The target is a nucleotide excision repair endonuclease from Oceanospirillales: MESLEAIKREIESYHQNYRHSDLNPPNVSDIYNLFPKGELGGGENSWPSTWPNNGLPGVYFIFDEDLVLLYVGKAKNLGSRLSSYFKYASDRTCRVKDTSWRVKPHFLLTASVDRFFEAPSLEEYLIEKLQPSHNSIGVRG

The starting antibody Fv, with its heavy chain (HC) and light chain (LC) each numbered sequentially, is: VH: EVQLVESGGGLVQPGKSLKLSCEASGFTFKESFMHWVRQAPGRGLESVAYIMFDGSEKKYADAVKGRFTVSRDNAKNLLFLQMNILKSEDTAMYYCARYNALNNYWGQGTMVTVSS VL: DIQMTQSPSSLPASLGDRVTINCQASQDIGYELNWYQQKPGKAPKLLIYYADNLADGVPSRFSGSGSGRDSSFTISSLESEDIGSYYCQQKEERIRTFGPGTKLEIK

Here is the predicted structure of the unmutated complex.
Amino acid sequence: MESLEAIKREIESYHQNYRHSDLNPPNVSDIYNLFPKGELGGGENSWPSTWPNNGLPGVYFIFDEDLVLLYVGKAKNLGSRLSSYFKYASDRTCRVKDTSWRVKPHFLLTASVDRFFEAPSLEEYLIEKLQPSHNSIGVRG
Amino acid sequence: EVQLVESGGGLVQPGKSLKLSCEASGFTFKESFMHWVRQAPGRGLESVAYIMFDGSEKKYADAVKGRFTVSRDNAKNLLFLQMNILKSEDTAMYYCARYNALNNYWGQGTMVTVSS
Amino acid sequence: DIQMTQSPSSLPASLGDRVTINCQASQDIGYELNWYQQKPGKAPKLLIYYADNLADGVPSRFSGSGSGRDSSFTISSLESEDIGSYYCQQKEERIRTFGPGTKLEIK
Repeated sequence: MESLEAIKREIESYHQNYRHSDLNPPNVSDIYNLFPKGELGGGENSWPSTWPNNGLPGVYFIFDEDLVLLYVGKAKNLGSRLSSYFKYASDRTCRVKDTSWRVKPHFLLTASVDRFFEAPSLEEYLIEKLQPSHNSIGVRG
Repeated sequence: EVQLVESGGGLVQPGKSLKLSCEASGFTFKESFMHWVRQAPGRGLESVAYIMFDGSEKKYADAVKGRFTVSRDNAKNLLFLQMNILKSEDTAMYYCARYNALNNYWGQGTMVTVSS
Repeated sequence: DIQMTQSPSSLPASLGDRVTINCQASQDIGYELNWYQQKPGKAPKLLIYYADNLADGVPSRFSGSGSGRDSSFTISSLESEDIGSYYCQQKEERIRTFGPGTKLEIK
């Protein structure tokens, strides 16, 4: 099963089984491309455009070049957290700040929640269900 | 059940064109990066082309740049390879593929023979 | 394109042997390297991903190691079903370059 399909399914399952039926589902963003073509062919959902769910609490998902899930994390402010990982290089392309990535990040998406206190529970649920390779090394990422 | 079915191969003369097709089923094609990979008889595997899930990015091996064009129709679950100015060194079995750490989907291949 | 090399190109071996295949990239690819097995007339089969992770359903006698420019693939004890061709592949770039292959043969 593709990682993106599994993520969407598990978020829906989490919502159906563990959240009040009157709540809206977590808002899952479109895929964001960190390394669009070297020309200015990047669109709305690509570097250096605004982060998906910028300013909102929730969870984020980091993928390799092939949309295989590497990492799930949580944040009070998704935009601030993503900006801590991904910086401008001198040529204005994306630079990955943390060198501990064994596999280079290429794509991401976010899912916002209404309140930050939901994010730790959703994060732990998704890590358990999806078993991302970079979370299994450092559960307290 | 996942299936990838290539078609459109055949015998062609150098300088001519062919269009290969690949019909996909059993997975979410419109969210999948797709590849064309070829293998000449008795030779190793060689990547030919890559296309992003929405068609917005395409990449080609140096050997085929400027001659081959990859495209996709997500509404019909189809992947295409337009091959122009064919050369004898393009003779190979051509596979469409979706493969990563989680998935290893390959078609049976379609043979392209470029010979005068 | 990132160039990939493999050694040896042909590897005669006996059942039960420890077999090692080496792969080198023309630039640093980190852990962005897979190993594939191909039997005659069949599609390639993924054995190892991210340099050292065993793919689902692959026997534990297969392993991979290395990073950067140099990687290796090992079969700890060769079985008759392991005969075929083996390819390393970089996935650092969107065009994934295969190594030239290693043909594993019965001696």

Every structure and every effect on binding described here comes from computation, and none from experiment.

What does LC Y50F, in CDR-L2, do to the starting design? It is predicted to destabilize the complex greatly. LC Tyr50 hydrogen-bonds to target Asp64 and rests against target Val103, whereas the mutant cannot be placed reliably on the target. Phenylalanine keeps the ring and lacks only the hydroxyl, which suggests that the bond to Asp64 matters.

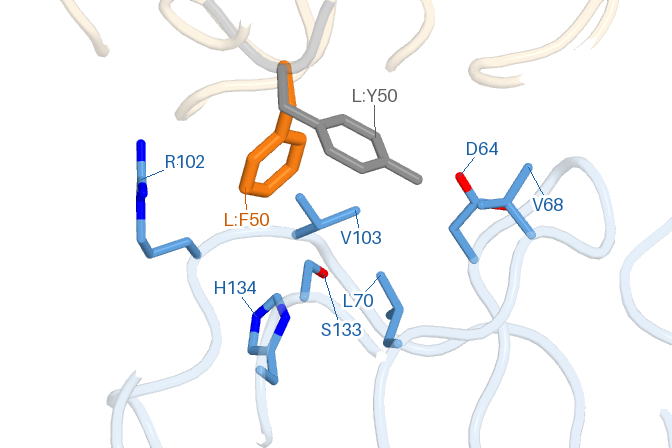
LC Y50F is laid onto the earlier pose, with the old side chain gray, the new one orange, and target residues, including Asp64 and Val103, blue. Dashes in these pictures mark polar contacts in a single prediction; the discussion ignores those that don't recur across predictions.

How does LC Y50S fare together with LC R96N, in CDR-L3? This mutant scores far below the starting design, which remains the incumbent. No dependable pose emerges. Serine has a hydroxyl but is probably too short to reach target Asp64, and neutral asparagine cannot reproduce the salt bridge from LC Arg96 to target Asp66. Either loss could be responsible.

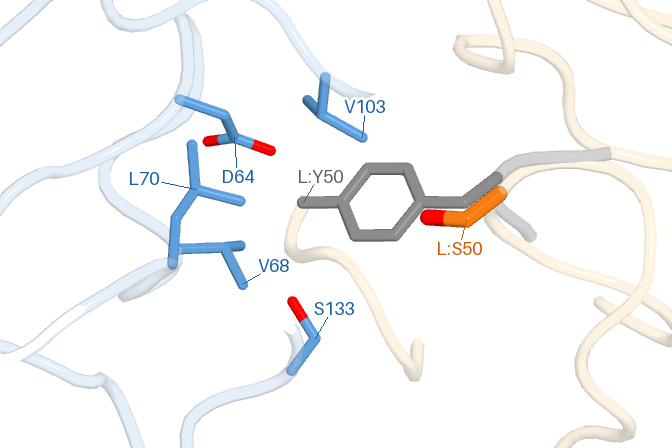
LC Y50S is overlaid on the earlier pose near target Asp64, Val68 and Val103.

What follows from HC N100F, in CDR-H3, paired with LC K91R, in CDR-L3? The modelled interaction gets much weaker. In the incumbent, HC Asn100 lies against target Asp66 and Val68, and LC Lys91 forms a salt bridge with target Asp64. The mutant's placement is uncertain. A phenyl ring may crowd an acidic site, or the bulkier arginine may fit poorly despite keeping the charge.

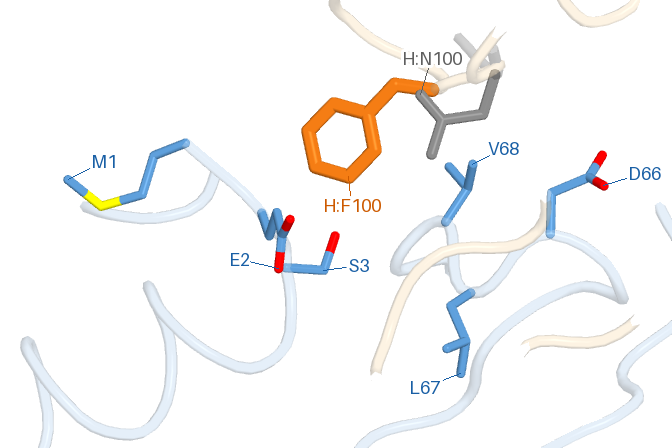
HC N100F is shown with target Glu2, Asp66 and Val68.

Does HC N103V, in CDR-H3, help or hurt? The predicted effect is strongly positive, and the mutant becomes the incumbent. Valine gives up the asparagine's hydrogen bond to target Glu2 but still sits against that residue. HC Asn100 now supplies a hydrogen bond to Glu2, HC Leu102 also meets it, and LC Tyr50 settles against target Asp64. The small branched side chain may let the loop seat better while a neighbour takes over the polar role.

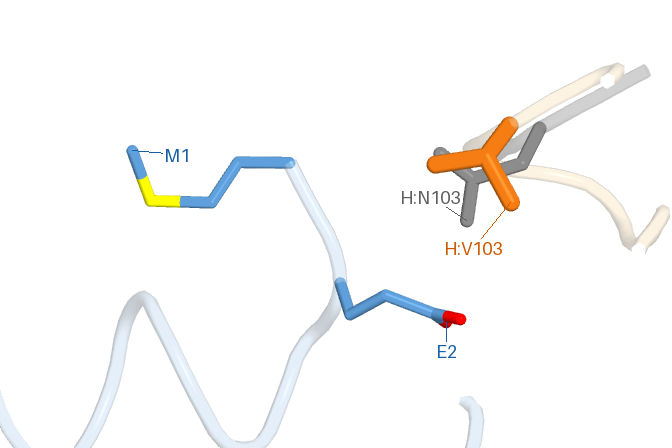
HC N103V appears beside target Met1 and Glu2.

What happens with HC F33I, in CDR-H1, and LC D52Q, in CDR-L2? The pair scores above the incumbent, and both mutations are carried forward. HC Ile33 keeps the hydrophobic contact with target Leu67 and Phe107 without the ring's contact with Asp66. LC Gln52 only grazes target Arg102, where aspartate made a salt bridge.

Elsewhere, LC Glu32 and LC Arg94 gain hydrogen bonds to the target backbone at Lys104 and Phe35, respectively. LC Tyr50 picks up target Leu70 and loses a backbone hydrogen bond to Arg102. The salt bridge seems dispensable, though neither mutation can be credited alone.

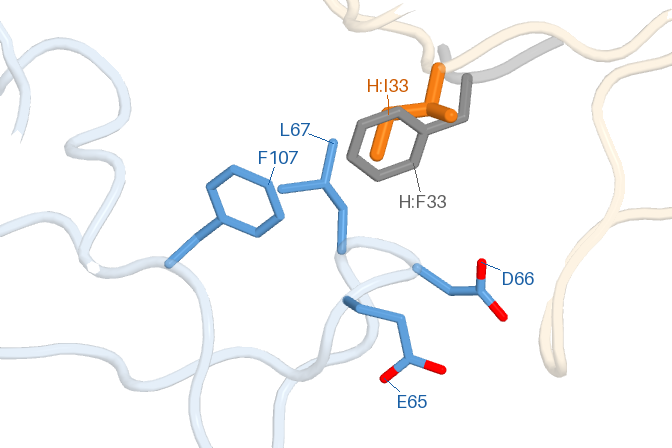
HC F33I is drawn with target Asp66, Leu67 and Phe107.

How do HC I33N, F53Y and R98V, one in each heavy-chain CDR, act together? They are predicted to destabilize the complex severely, and no trustworthy pose results. Asparagine puts a polar group where HC Ile33 covers target Leu67 and Phe107. Valine cannot replace the bonds from HC Arg98 to target Glu2 and the Asp66 backbone. Both changes look more disruptive than adding a hydroxyl to HC Phe53, which lies on target Ile31, Leu67 and Phe107, but their effects are not separated.

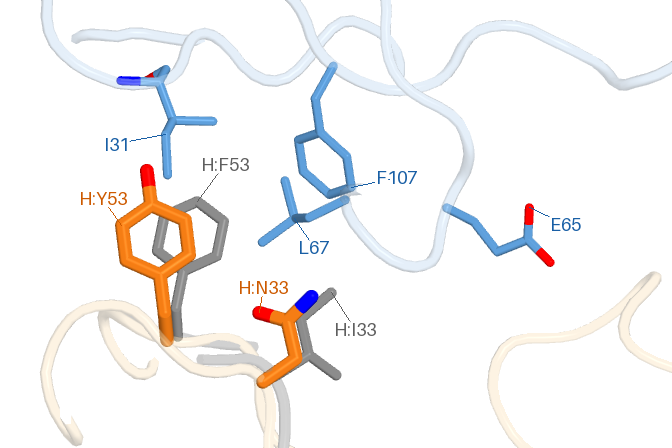
HC F53Y and I33N are laid onto the earlier pose by target Ile31, Leu67 and Phe107.

Where does a mutant with HC F53I, LC R94Y and LC R96S stand? It scores far below the incumbent, and its binding mode is unresolved. It gives up the aromatic ring on the target's hydrophobic patch, the hydrogen bond from LC Arg94 to the target Phe35 backbone, and the salt bridge from LC Arg96 to target Asp66. Stripping positive charge from CDR-L3 beside an acidic loop is one plausible cause.

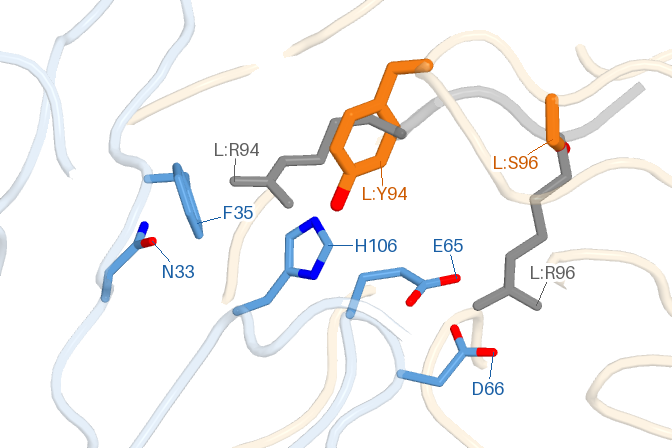
LC R94Y and R96S are overlaid on the earlier pose near target Phe35, Glu65 and Asp66.

What does LC R96L do alone? The modelled interaction becomes far weaker, with no reliable placement. Leucine offers hydrophobic bulk but no charge to pair with target Asp66. Because this mutation stands alone, it points to LC Arg96 as an anchor, whose loss may also account for the earlier mutants carrying asparagine or serine here.

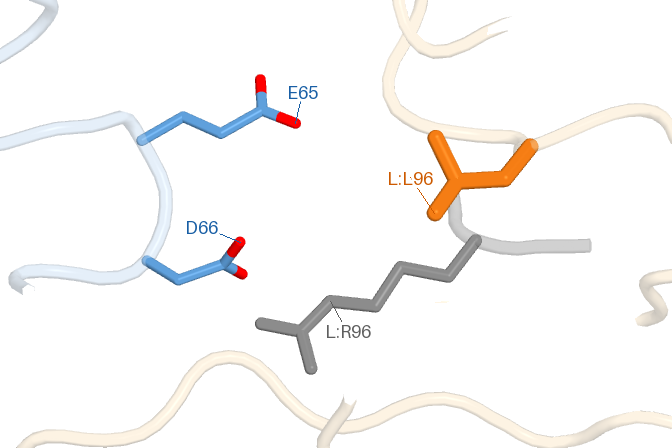
LC R96L is shown next to target Glu65 and Asp66.

What comes of shortening a CDR-H1 side chain with HC E31D? The predicted effect is about neutral, so the incumbent keeps glutamate. Aspartate still touches target Leu4 but loses the salt bridge to target Lys8, presumably for lack of reach. Meanwhile HC Arg98 gains a salt bridge to target Asp66. The two changes may cancel, or the Lys8 pairing may contribute little.

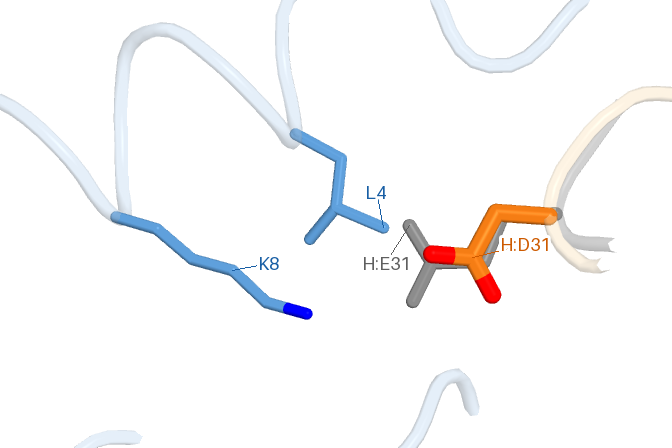
HC E31D appears with target Leu4 and Lys8.

How does the complex respond to HC E57I, LC Y31G and LC E93R? The predicted effect is strongly negative, and the pose is left uncertain. In the incumbent's CDR-H2, HC Glu57 hydrogen-bonds to the backbone of target Lys37 and lies along Lys37 and Gly38. An isoleucine side chain cannot make that bond. Glycine removes the CDR-L1 ring that leans on target Arg102, while LC Glu93 has no lasting contact to lose. The blame cannot be assigned to one mutation.

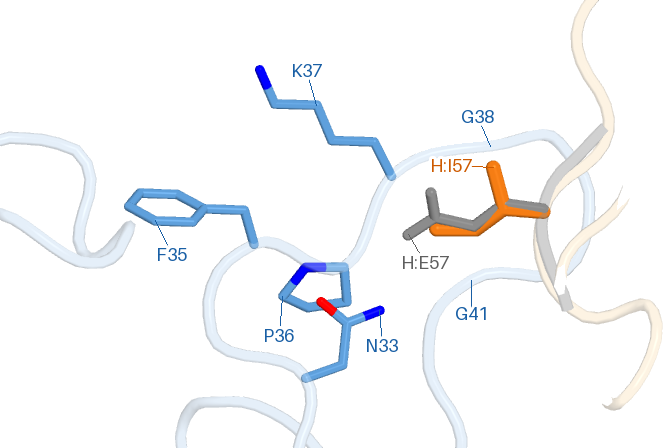
HC E57I is set onto the earlier pose beside target Asn33, Lys37 and Gly38.

What is the result of HC Y99N with HC A101I, both in CDR-H3? The mutant scores far below the incumbent. HC Ala101 fits against target Val68, but the larger isoleucine holds no steady contact, hinting that this spot suits a small residue. HC position 99 only brushes the target before and after, so its tyrosine may instead support the loop. LC Lys91 gains a salt bridge to target Asp66, and the contacts explain the size of the drop poorly.

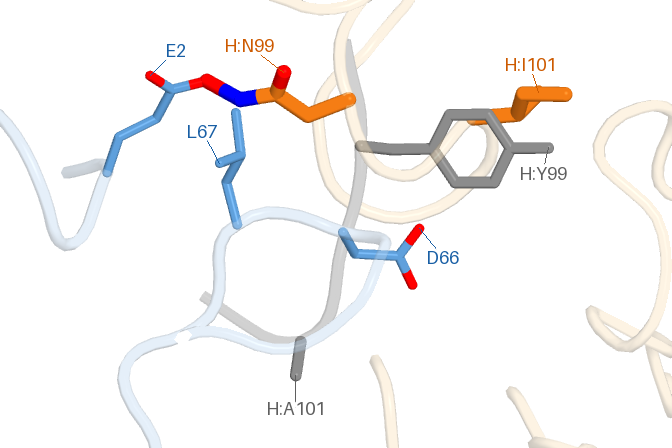
HC Y99N and A101I are shown near target Glu2, Asp66 and Leu67, with the old binder laid onto the new pose.

What about HC F53Y and S56L, in CDR-H2, combined with LC Y31V? The set is predicted to stabilize the complex, and this mutant takes over as incumbent. HC Tyr53 keeps the ring's contacts with target Ile31, Leu67 and Phe107. HC Leu56 skims the glycine-rich target loop between Gly38 and Gly43, where serine only brushed Leu40, and LC Val31 lets go of target Arg102.

HC Thr28 gains hydrogen bonds to target Glu5, and HC Glu31 reaches target Ile31. LC Glu32, Tyr50 and Lys91 lose their links to target Lys104, Leu70 and Asp64, respectively. The benefit may come from a shift toward the heavy chain, although no single mutation is isolated.

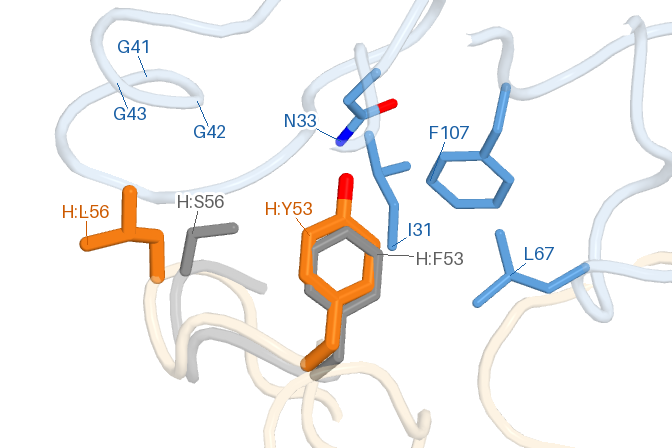
HC F53Y and S56L are drawn with target Ile31, Gly41 to Gly43, Leu67 and Phe107.

Does swapping an acid for its amide in HC E57Q make a difference? The modelled interaction gets much weaker, and no convincing pose is found. Glutamine is nearly the same size as the glutamate that bonds to the target Lys37 backbone. The carboxylate itself therefore seems important, perhaps as a stronger acceptor for a backbone NH, which also fits the isoleucine result.

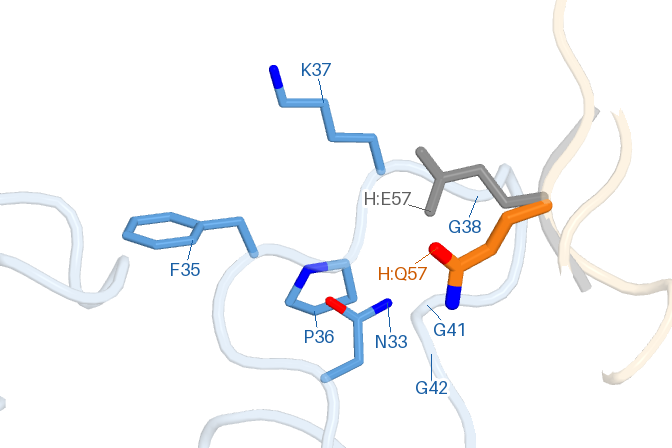
HC E57Q is laid onto the earlier pose by target Pro36, Lys37 and Gly38.

How do HC F27L, in CDR-H1, and HC Y53S compare with the incumbent? Together they score far below it. HC Ser53 loses the ring's hold on target Ile31, Leu67 and Phe107, and HC Leu27 loses a faint touch on target Glu5. The bonds from HC Thr28 to Glu5 and the contact of HC Glu31 with target Leu4 also vanish, though HC Lys59 now meets target Lys37. Uncovering the hydrophobic patch is a likely cause, possibly alongside a disturbed CDR-H1.

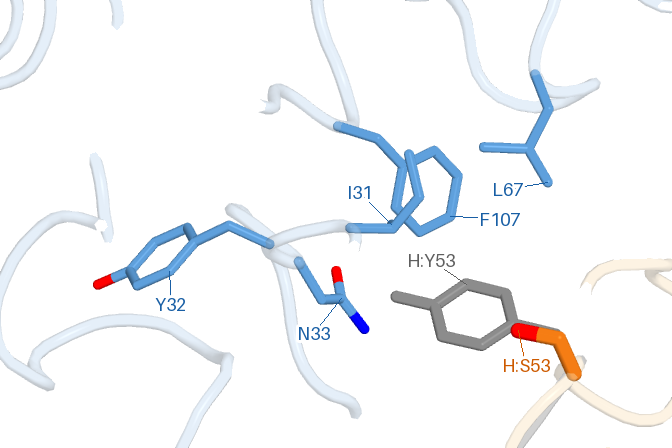
HC Y53S appears with target Ile31, Leu67 and Phe107.

What do HC T28I and HC L102G bring? Their predicted effect is large and negative, with no settled pose. Isoleucine lacks the hydroxyl that HC Thr28 offers target Glu5. Glycine removes the CDR-H3 side chain lying across target Glu2, Ser3 and Val68, and may loosen the loop as well. Either could explain the outcome.

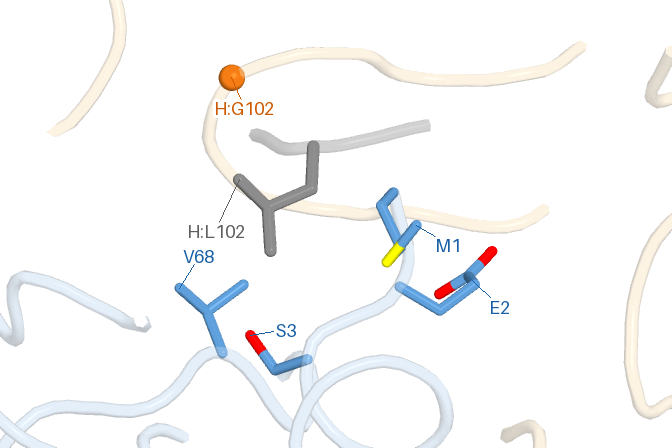
HC L102G is shown among target Met1, Glu2, Ser3 and Val68.

Which way does HC I33Q move the design? It is predicted to destabilize the complex sharply, and the mutant cannot be positioned with confidence. A polar amide replaces the branched hydrocarbon on target Leu67 and Phe107. Since phenylalanine and isoleucine are both accommodated, and the mutant carrying asparagine also fares badly, this position appears to need a hydrophobic residue.

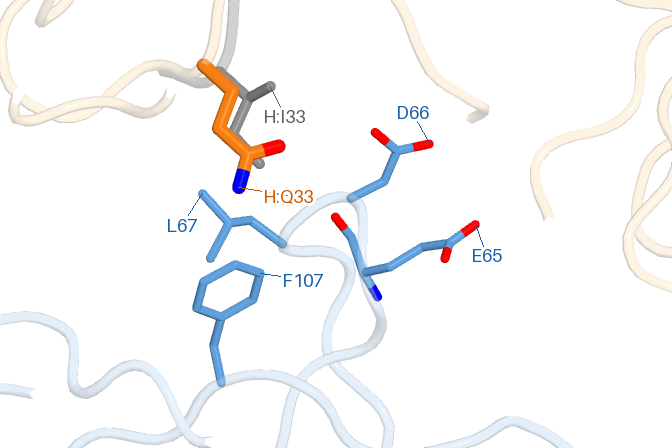
HC I33Q is overlaid on the earlier pose near target Leu67 and Phe107.

What happens when HC E57W, LC R94W and LC R96Y put aromatic rings at charged positions? The modelled interaction weakens greatly, leaving no credible pose. The original side chains bond to the target's Lys37 backbone, Phe35 backbone and Asp66 carboxylate, respectively. Large rings probably cannot replace these polar links, in line with the single mutations at HC Glu57 and LC Arg96.

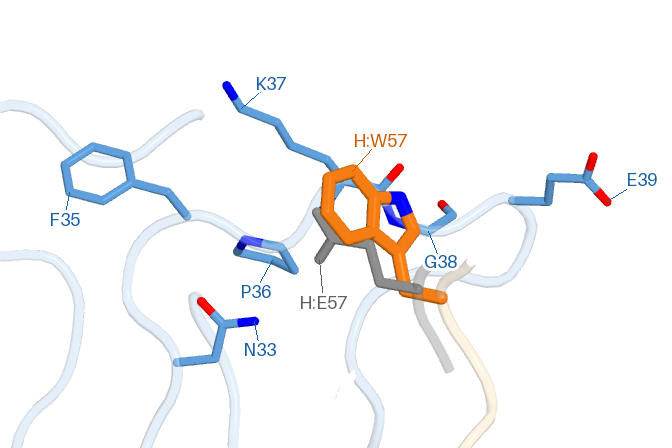
HC E57W is set onto the earlier pose beside target Phe35, Lys37 and Gly38.

The best design carries HC F33I, F53Y, S56L and N103V with LC Y31V and D52Q, and scores far above the start with a confidently predicted interface: VH: EVQLVESGGGLVQPGKSLKLSCEASGFTFKESIMHWVRQAPGRGLESVAYIMYDGLEKKYADAVKGRFTVSRDNAKNLLFLQMNILKSEDTAMYYCARYNALVNYWGQGTMVTVSS VL: DIQMTQSPSSLPASLGDRVTINCQASQDIGVELNWYQQKPGKAPKLLIYYAQNLADGVPSRFSGSGSGRDSSFTISSLESEDIGSYYCQQKEERIRTFGPGTKLEIK

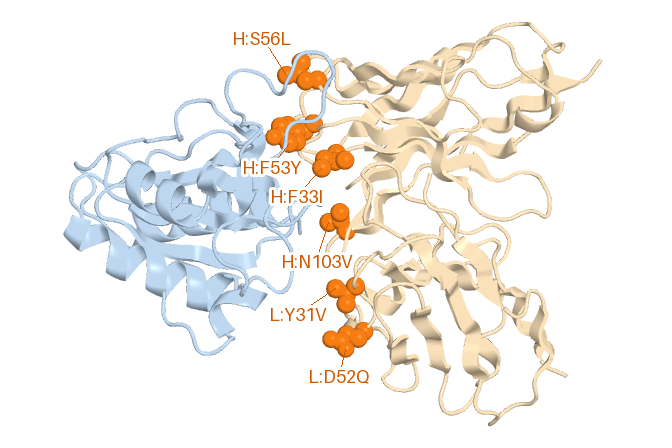
The final complex has the target in pale blue, the binder in pale orange, and side chains that differ from the start as orange spheres.

The predictions favor a binder that meets the target's acidic Asp64 to Asp66 loop and Glu2 with positive charges and hydrogen-bond donors. Single mutations support LC Arg96 at Asp66 and the LC Tyr50 hydroxyl at Asp64. HC Arg98 and Asn100 engage both Glu2 and Asp66, and LC Lys91 ends up paired with target Glu65, though these three are changed only in combinations.

They also favor hydrophobic cover for target Ile31, Leu67 and Phe107, from a nonpolar HC residue 33, HC Met52 and probably an aromatic HC residue 53. Near the target's N terminus, HC Val103 is much preferred to asparagine, with HC Leu102 packed alongside and HC Thr28 bonding to target Glu5. The target backbone at Lys37 is best served by glutamate at HC position 57.

The salt bridges to target Lys8 and Arg102 appear negotiable. The changes to avoid, on these predictions, are removing the charge of LC Arg96 or HC Glu57, dropping the LC Tyr50 hydroxyl, and placing small or polar side chains against the hydrophobic patch.